# Side chains at a minibinder's interface

The target is a mycothiol-dependent maleylpyruvate isomerase metal-binding domain-containing protein from Propionibacteriales.

Target sequence: MQATDELDRAVDSVVAALTPAIDRDWQTPAGSLDWSCRFTAEHVAHCQLAYAMQLASRAPSHYVRFFSRAIEDSTTAQVLELLEACGRLLSAVVRAAQPTDRGFHPYGMADAEGTAGMGCIELLVHGGDIAAGLGLPFAPPSDVCAWVLARMFPDRQAECASLGSADVDPWAALQWATGRISLPGLPDVGSKWRWHSAPLADH

Starting binder: NEELYKETITLFKELREVIKNADDDSEDDKKIISEYTDKIVKLLKIIKGSITLEQFRVVEEQYFNVFDGLTPEQKVELFDAIFQ

Predicted structure:
Amino acid sequence: MQATDELDRAVDSVVAALTPAIDRDWQTPAGSLDWSCRFTAEHVAHCQLAYAMQLASRAPSHYVRFFSRAIEDSTTAQVLELLEACGRLLSAVVRAAQPTDRGFHPYGMADAEGTAGMGCIELLVHGGDIAAGLGLPFAPPSDVCAWVLARMFPDRQAECASLGSADVDPWAALQWATGRISLPGLPDVGSKWRWHSAPLADH
Amino acid sequence: NEELYKETITLFKELREVIKNADDDSEDDKKIISEYTDKIVKLLKIIKGSITLEQFRVVEEQYFNVFDGLTPEQKVELFDAIFQ
Repeated sequence: MQATDELDRAVDSVVAALTPAIDRDWQTPAGSLDWSCRFTAEHVAHCQLAYAMQLASRAPSHYVRFFSRAIEDSTTAQVLELLEACGRLLSAVVRAAQPTDRGFHPYGMADAEGTAGMGCIELLVHGGDIAAGLGLPFAPPSDVCAWVLARMFPDRQAECASLGSADVDPWAALQWATGRISLPGLPDVGSKWRWHSAPLADH
Repeated sequence: NEELYKETITLFKELREVIKNADDDSEDDKKIISEYTDKIVKLLKIIKGSITLEQFRVVEEQYFNVFDGLTPEQKVELFDAIFQ
């Protein structure tokens, strides 16, 4: 299944990029966020788990009520282990889902593909925020970024296509669509961007 | 910002009580819920970035406590104010 392959590769990309930096100061802000890199990583892990629970339980109109975080004295390596484990859990849940399964999110009733896309957004976009905060390079696979843009940001993908070529780097396009960077020839997105959780047929 | 945080939590708790006592068919009750939601969104935007992790978790909890009484639009507006 393409969606689970994309999600697994997003997990691989983030873990590979951040593992060399486990000894850096993760209390540093994650990019332009008000959150530390440590808190941001725990948030990504929590989101993977939350999205898995939403889809697995087919939550109809609400969140499954829980909180999660790493145990207080966990090392950065242990937080990354948690992040990877939660991402793999989400991938397994998406793989097992039926085509008609939906999980509630405020931005729409996500199908299995949309749930994988939400997981990818949290991993890639916040992976980029953490990498920026730690002074690390981060270049997730272009085809994963292109898939996320097309599936989760169909209007933004159309805006990029209107420039008349495939010259826009898909990672840069995803960063633009989530308000992280400016792209020449396109208006800035700002802080109120939203993804499309529901099946694309409903767009 | 500590005072604005406390006010935000108080408004969430008052909103929860309004929702608990609301008549689903009452336009007056719907208006009151909307007014609380708008005030809370404004305060969240002001205190964003100045609250601790523990305070953020309390805000999250309050959101989930009022969630079922909100319209789809109010759910999204508060979500954006908290998580975006």

However plausible they seem, the structures and binding effects here are computed, not measured.

## Helices 3 and 4 and the C-terminus

Q: Which way does predicted affinity move with the binder edits Y63F+Q84L?

A: Sharply downward from the starting design, our baseline. Binder Y63 only grazes the target, while terminal Q84 hydrogen-bonds to target Y107 and rests against W193. Leucine's side chain cannot make that bond, a possible cause, though the mutant has no reliable pose to inspect.

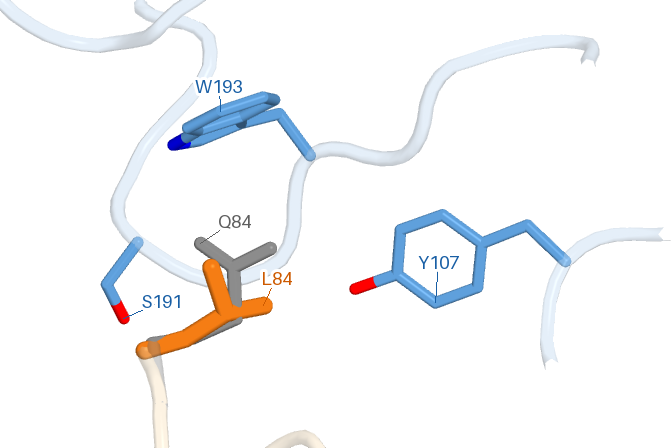
Q84L overlaid on the baseline pose, with the old side chain gray, the new one orange, and target Y107, S191 and W193 blue. Here and below, any dashes link polar atoms that lie close in one sampled model; some don't hold up in repeat predictions, and the text doesn't count them.

Q: Is F56M+E61N predicted to harm binding?

A: Yes, severely. On helix 3, binder F56 lies against target W35 and F39, and binder E61 against target F67. The mutant cannot be placed confidently. Losing a ring among aromatic neighbours may loosen packing, as may shortening E61.

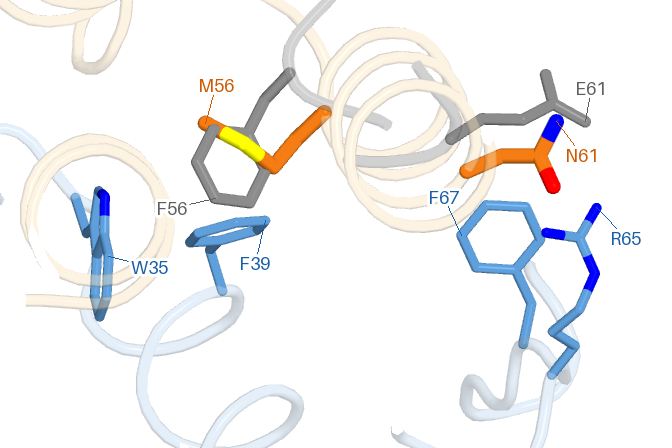
F56M+E61N beside target W35, F39, R65 and F67.

Q: Does F67Y+D80W make the modelled association less stable?

A: Yes, much less. Binder F67 nestles against target H62, Y63 and F104. Binder D80, on helix 4, hydrogen-bonds to target Y107 and forms a salt bridge with R194. Tryptophan replaces that charge with bulk, and no dependable pose emerges for the pair.

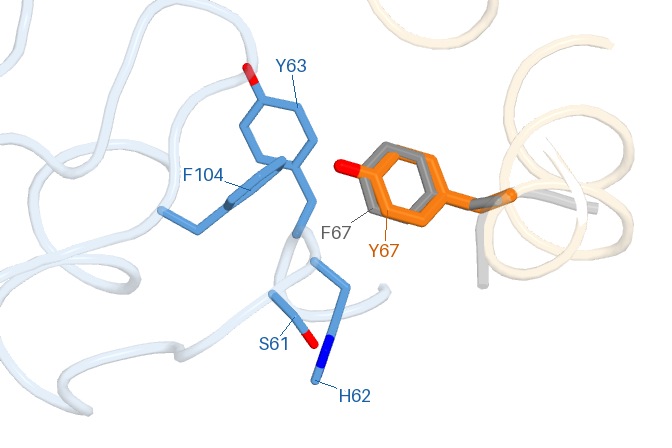
F67Y among target S61, H62, Y63 and F104.

Q: Could you tell me whether F67Y alone improves predicted affinity?

A: No, it drops, and the pose is again uncertain. The added hydroxyl may fit poorly among the target's rings. The drop is smaller than with both edits, suggesting that D80W does harm of its own.

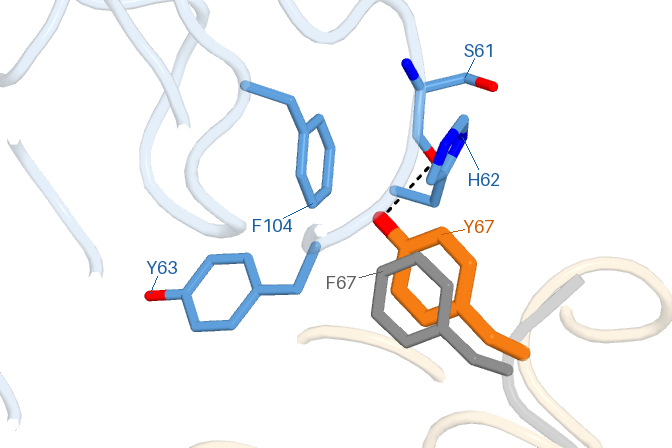
F67Y alone, with target S61, H62, Y63 and F104.

Q: Is the computed effect of F56I+F79Y on affinity enhancing, neutral or detrimental?

A: Detrimental. Isoleucine removes the ring facing target W35 and F39, while tyrosine adds a hydroxyl where helix 4 meets target H105, P106 and Y107. Either could disturb packing, but the mutant's placement is too doubtful to say.

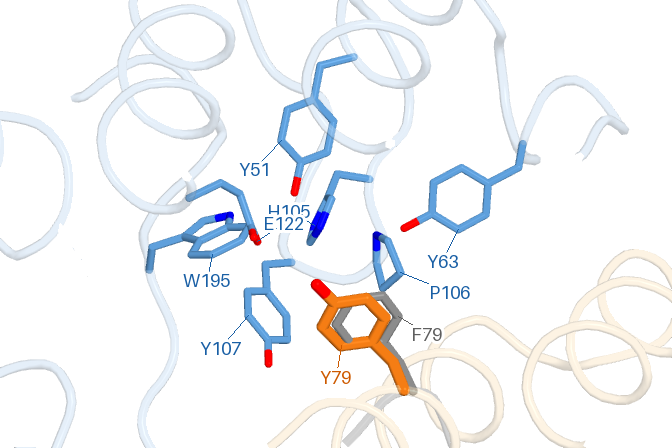
F79Y with target Y51, Y63, H105, P106, Y107, E122 and W195.

## Helices 2 and 3

Q: In the model, does K48R+E61Q+D68P tighten or loosen the complex?

A: It loosens it greatly, leaving no trustworthy pose. Binder K48, on helix 2, only brushes target D34, as binder D68 does target H62. Proline may distort helix 3, and E61Q removes a charge beside target F67, but these effects cannot be separated.

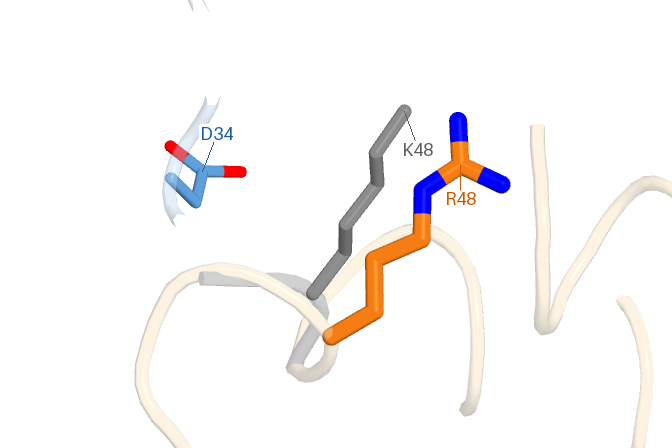
K48R overlaid on the baseline pose near target D34.

Q: Where does predicted affinity go with R57K+E60G+E61S?

A: Far downward. Binder R57 makes only glancing contact, but both glutamates lean on target F67. Glycine and serine offer that ring little surface, and glycine tends to destabilize helices. With no settled pose, these explanations remain tentative.

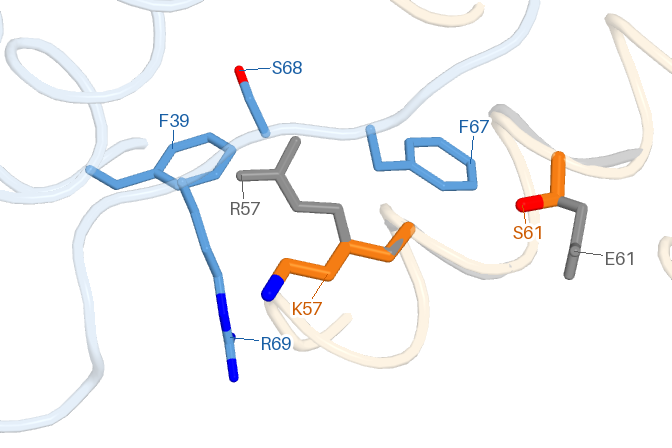
R57K+E61S overlaid on the baseline pose, with target F39, F67, S68 and R69.

Q: Is L53E expected to harm binding?

A: No, the predicted benefit is large. Binder L53, early in helix 3, simply touches target F39. Glutamate keeps that contact and hydrogen-bonds to both the side chain and backbone of target S36, probably anchoring this end of the helix. Nearby, binder G49 gains a backbone hydrogen bond to target D34, and binder R57 settles against target F39. This mutant becomes the baseline.

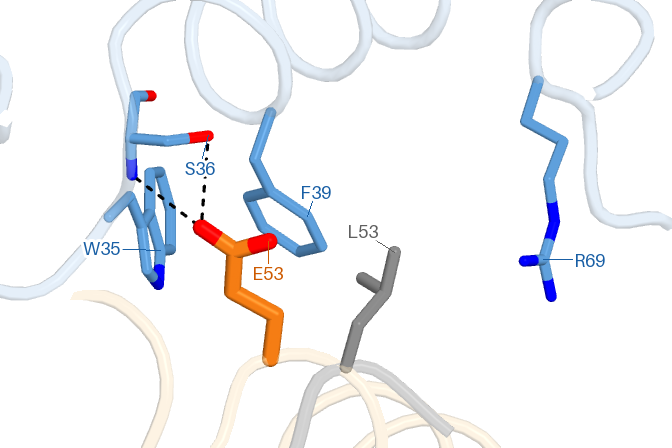
L53E beside target W35, S36, F39 and R69.

## Along the target's aromatic surface

Q: Does R57Y+F67M+D80E destabilize the modelled association?

A: No, stability is about the same. Binder Y57 still meets target F39 and R69, losing both a salt bridge to E42 and a likely repulsion from R69. Binder M67 retains target H62 and Y63 but not F104. Binder E80 keeps the salt bridge to target R194 without the hydrogen bond to Y107. Gains and losses may cancel, and the baseline stays.

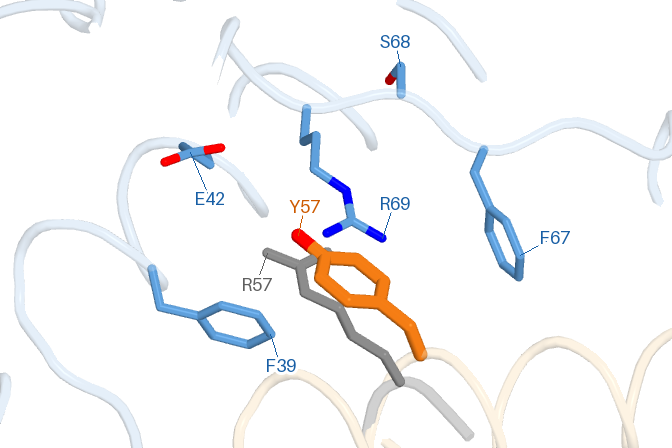
R57Y with target F39, E42, F67, S68 and R69.

Q: Would you say F64L+D68E+Q84K improves predicted affinity?

A: Yes, it improves. Binder L64 preserves the packing against target Y63 and F67, so a ring seems unnecessary there. The longer E68 reaches target H62 with a hydrogen bond. Binder K84 still bonds to target Y107 and W193, the latter now through its backbone. No edit can be credited alone, and all three enter the baseline.

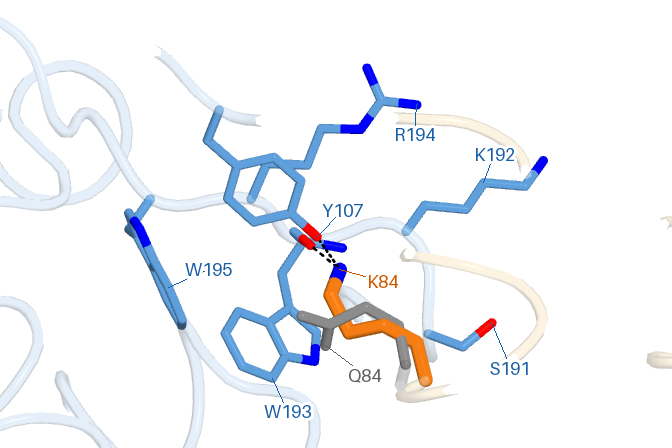
Q84K with target Y107, S191, K192, W193, R194 and W195.

Q: How would you classify E53T for computed affinity: enhancing, neutral or detrimental?

A: Detrimental. Threonine still touches target F39 but loses both hydrogen bonds to S36. Leucine lacks them too, so this position appears to need glutamate's reach as well as its polarity. Binder E53 stays.

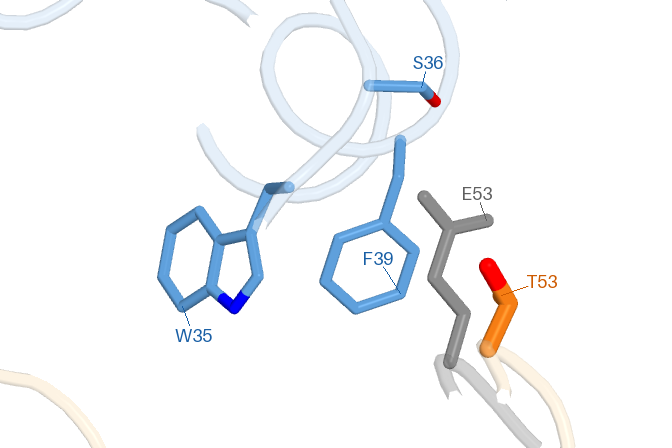
E53T beside target W35, S36 and F39.

Q: Does R16I+E60R+E61D tighten or loosen the modelled complex?

A: It loosens it. R16I, on helix 1, removes a positive charge near target R65, which ought to help, and binder R60 and D61 both still touch target F67. The contacts do not explain this loss.

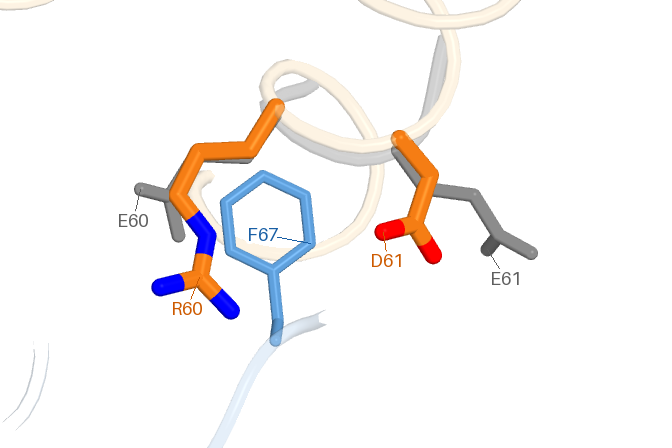
E60R+E61D beside target F67.

## Helix 4 and its neighbours

Q: Which way does K75Y move predicted affinity?

A: Essentially nowhere. Binder K75 hydrogen-bonds to the backbone of target S61, whereas tyrosine lies against target F104 and P106. Elsewhere, hydrogen bonds to target R65 and H62 disappear, perhaps offsetting the new packing. The baseline keeps lysine.

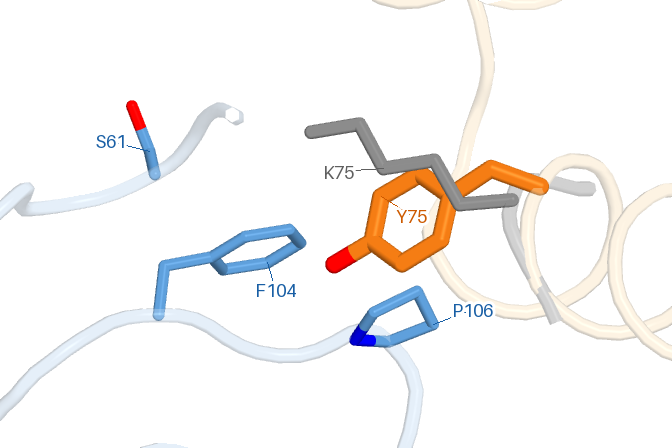
K75Y with target S61, F104 and P106.

Q: Is E68T+F83Y predicted to hurt binding?

A: No, it is predicted to help. Binder T68 stays against target H62 without the hydrogen bond, which thus seems dispensable. Binder Y83 keeps phenylalanine's contact with target H43 and also reaches W35. That broader packing may contribute, though neither edit is tested alone. Both join the baseline.

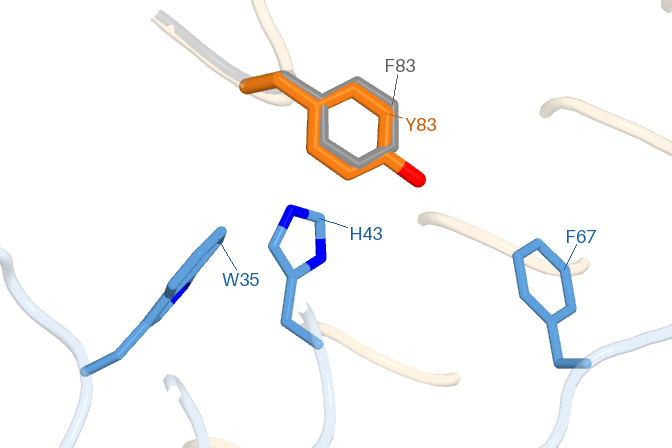
F83Y with target W35, H43 and F67.

Q: Does F79Y+D80A+K84Y make the computed association less stable?

A: Yes, far less, and no convincing pose remains. All three baseline residues touch target Y107. Alanine cannot keep the salt bridge to target R194, and the tyrosines may crowd the surface around target P106 and W193. The blame cannot be apportioned, and the baseline stands.

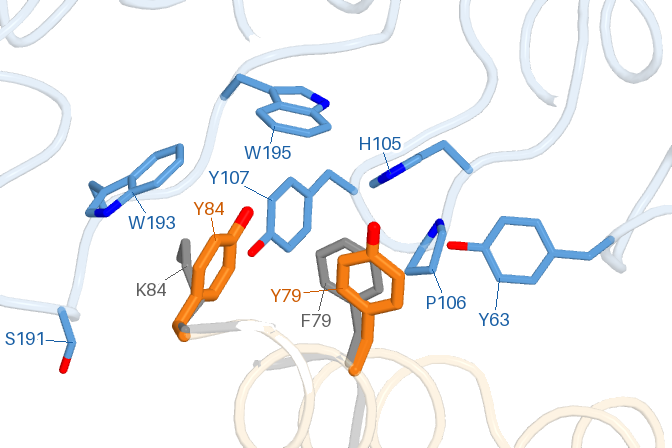
K84Y+F79Y overlaid on the baseline pose, with target Y63, H105, P106, Y107, S191, W193 and W195.

## The whole interface

The best design carries L53E+F64L+D68T+F83Y+Q84K relative to the start. It is predicted to bind far better, with a confidently modelled interface.

Final binder: NEELYKETITLFKELREVIKNADDDSEDDKKIISEYTDKIVKLLKIIKGSITEEQFRVVEEQYLNVFTGLTPEQKVELFDAIYK

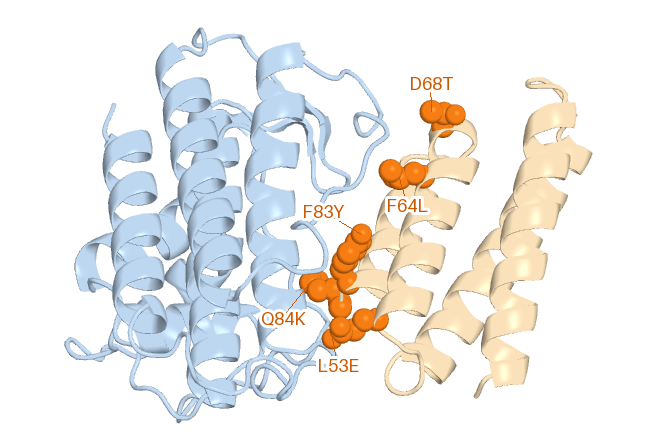
The final complex, with the target pale blue, the binder pale orange and side chains that differ from the start as orange spheres.

The predictions most clearly favor glutamate at binder position 53, long enough to touch target F39 and hydrogen-bond to S36. They favor keeping binder F56, F67 and F79 against the target's aromatic patches, although only position 67 is tested alone, and methionine is tolerated there in combination. Binder E60 and E61 are best left against target F67.

On the evidence of combined edits, the predictions also favor leucine at binder position 64, threonine at 68, an acid at 80 for target R194, tyrosine at 83 for target W35 and H43, and a flexible hydrogen-bond donor such as lysine at 84. They disfavor leucine or threonine at 53 and tyrosine at 67, along with combinations that put proline or glycine into helix 3, add a hydroxyl at 79 or remove the charge at 80.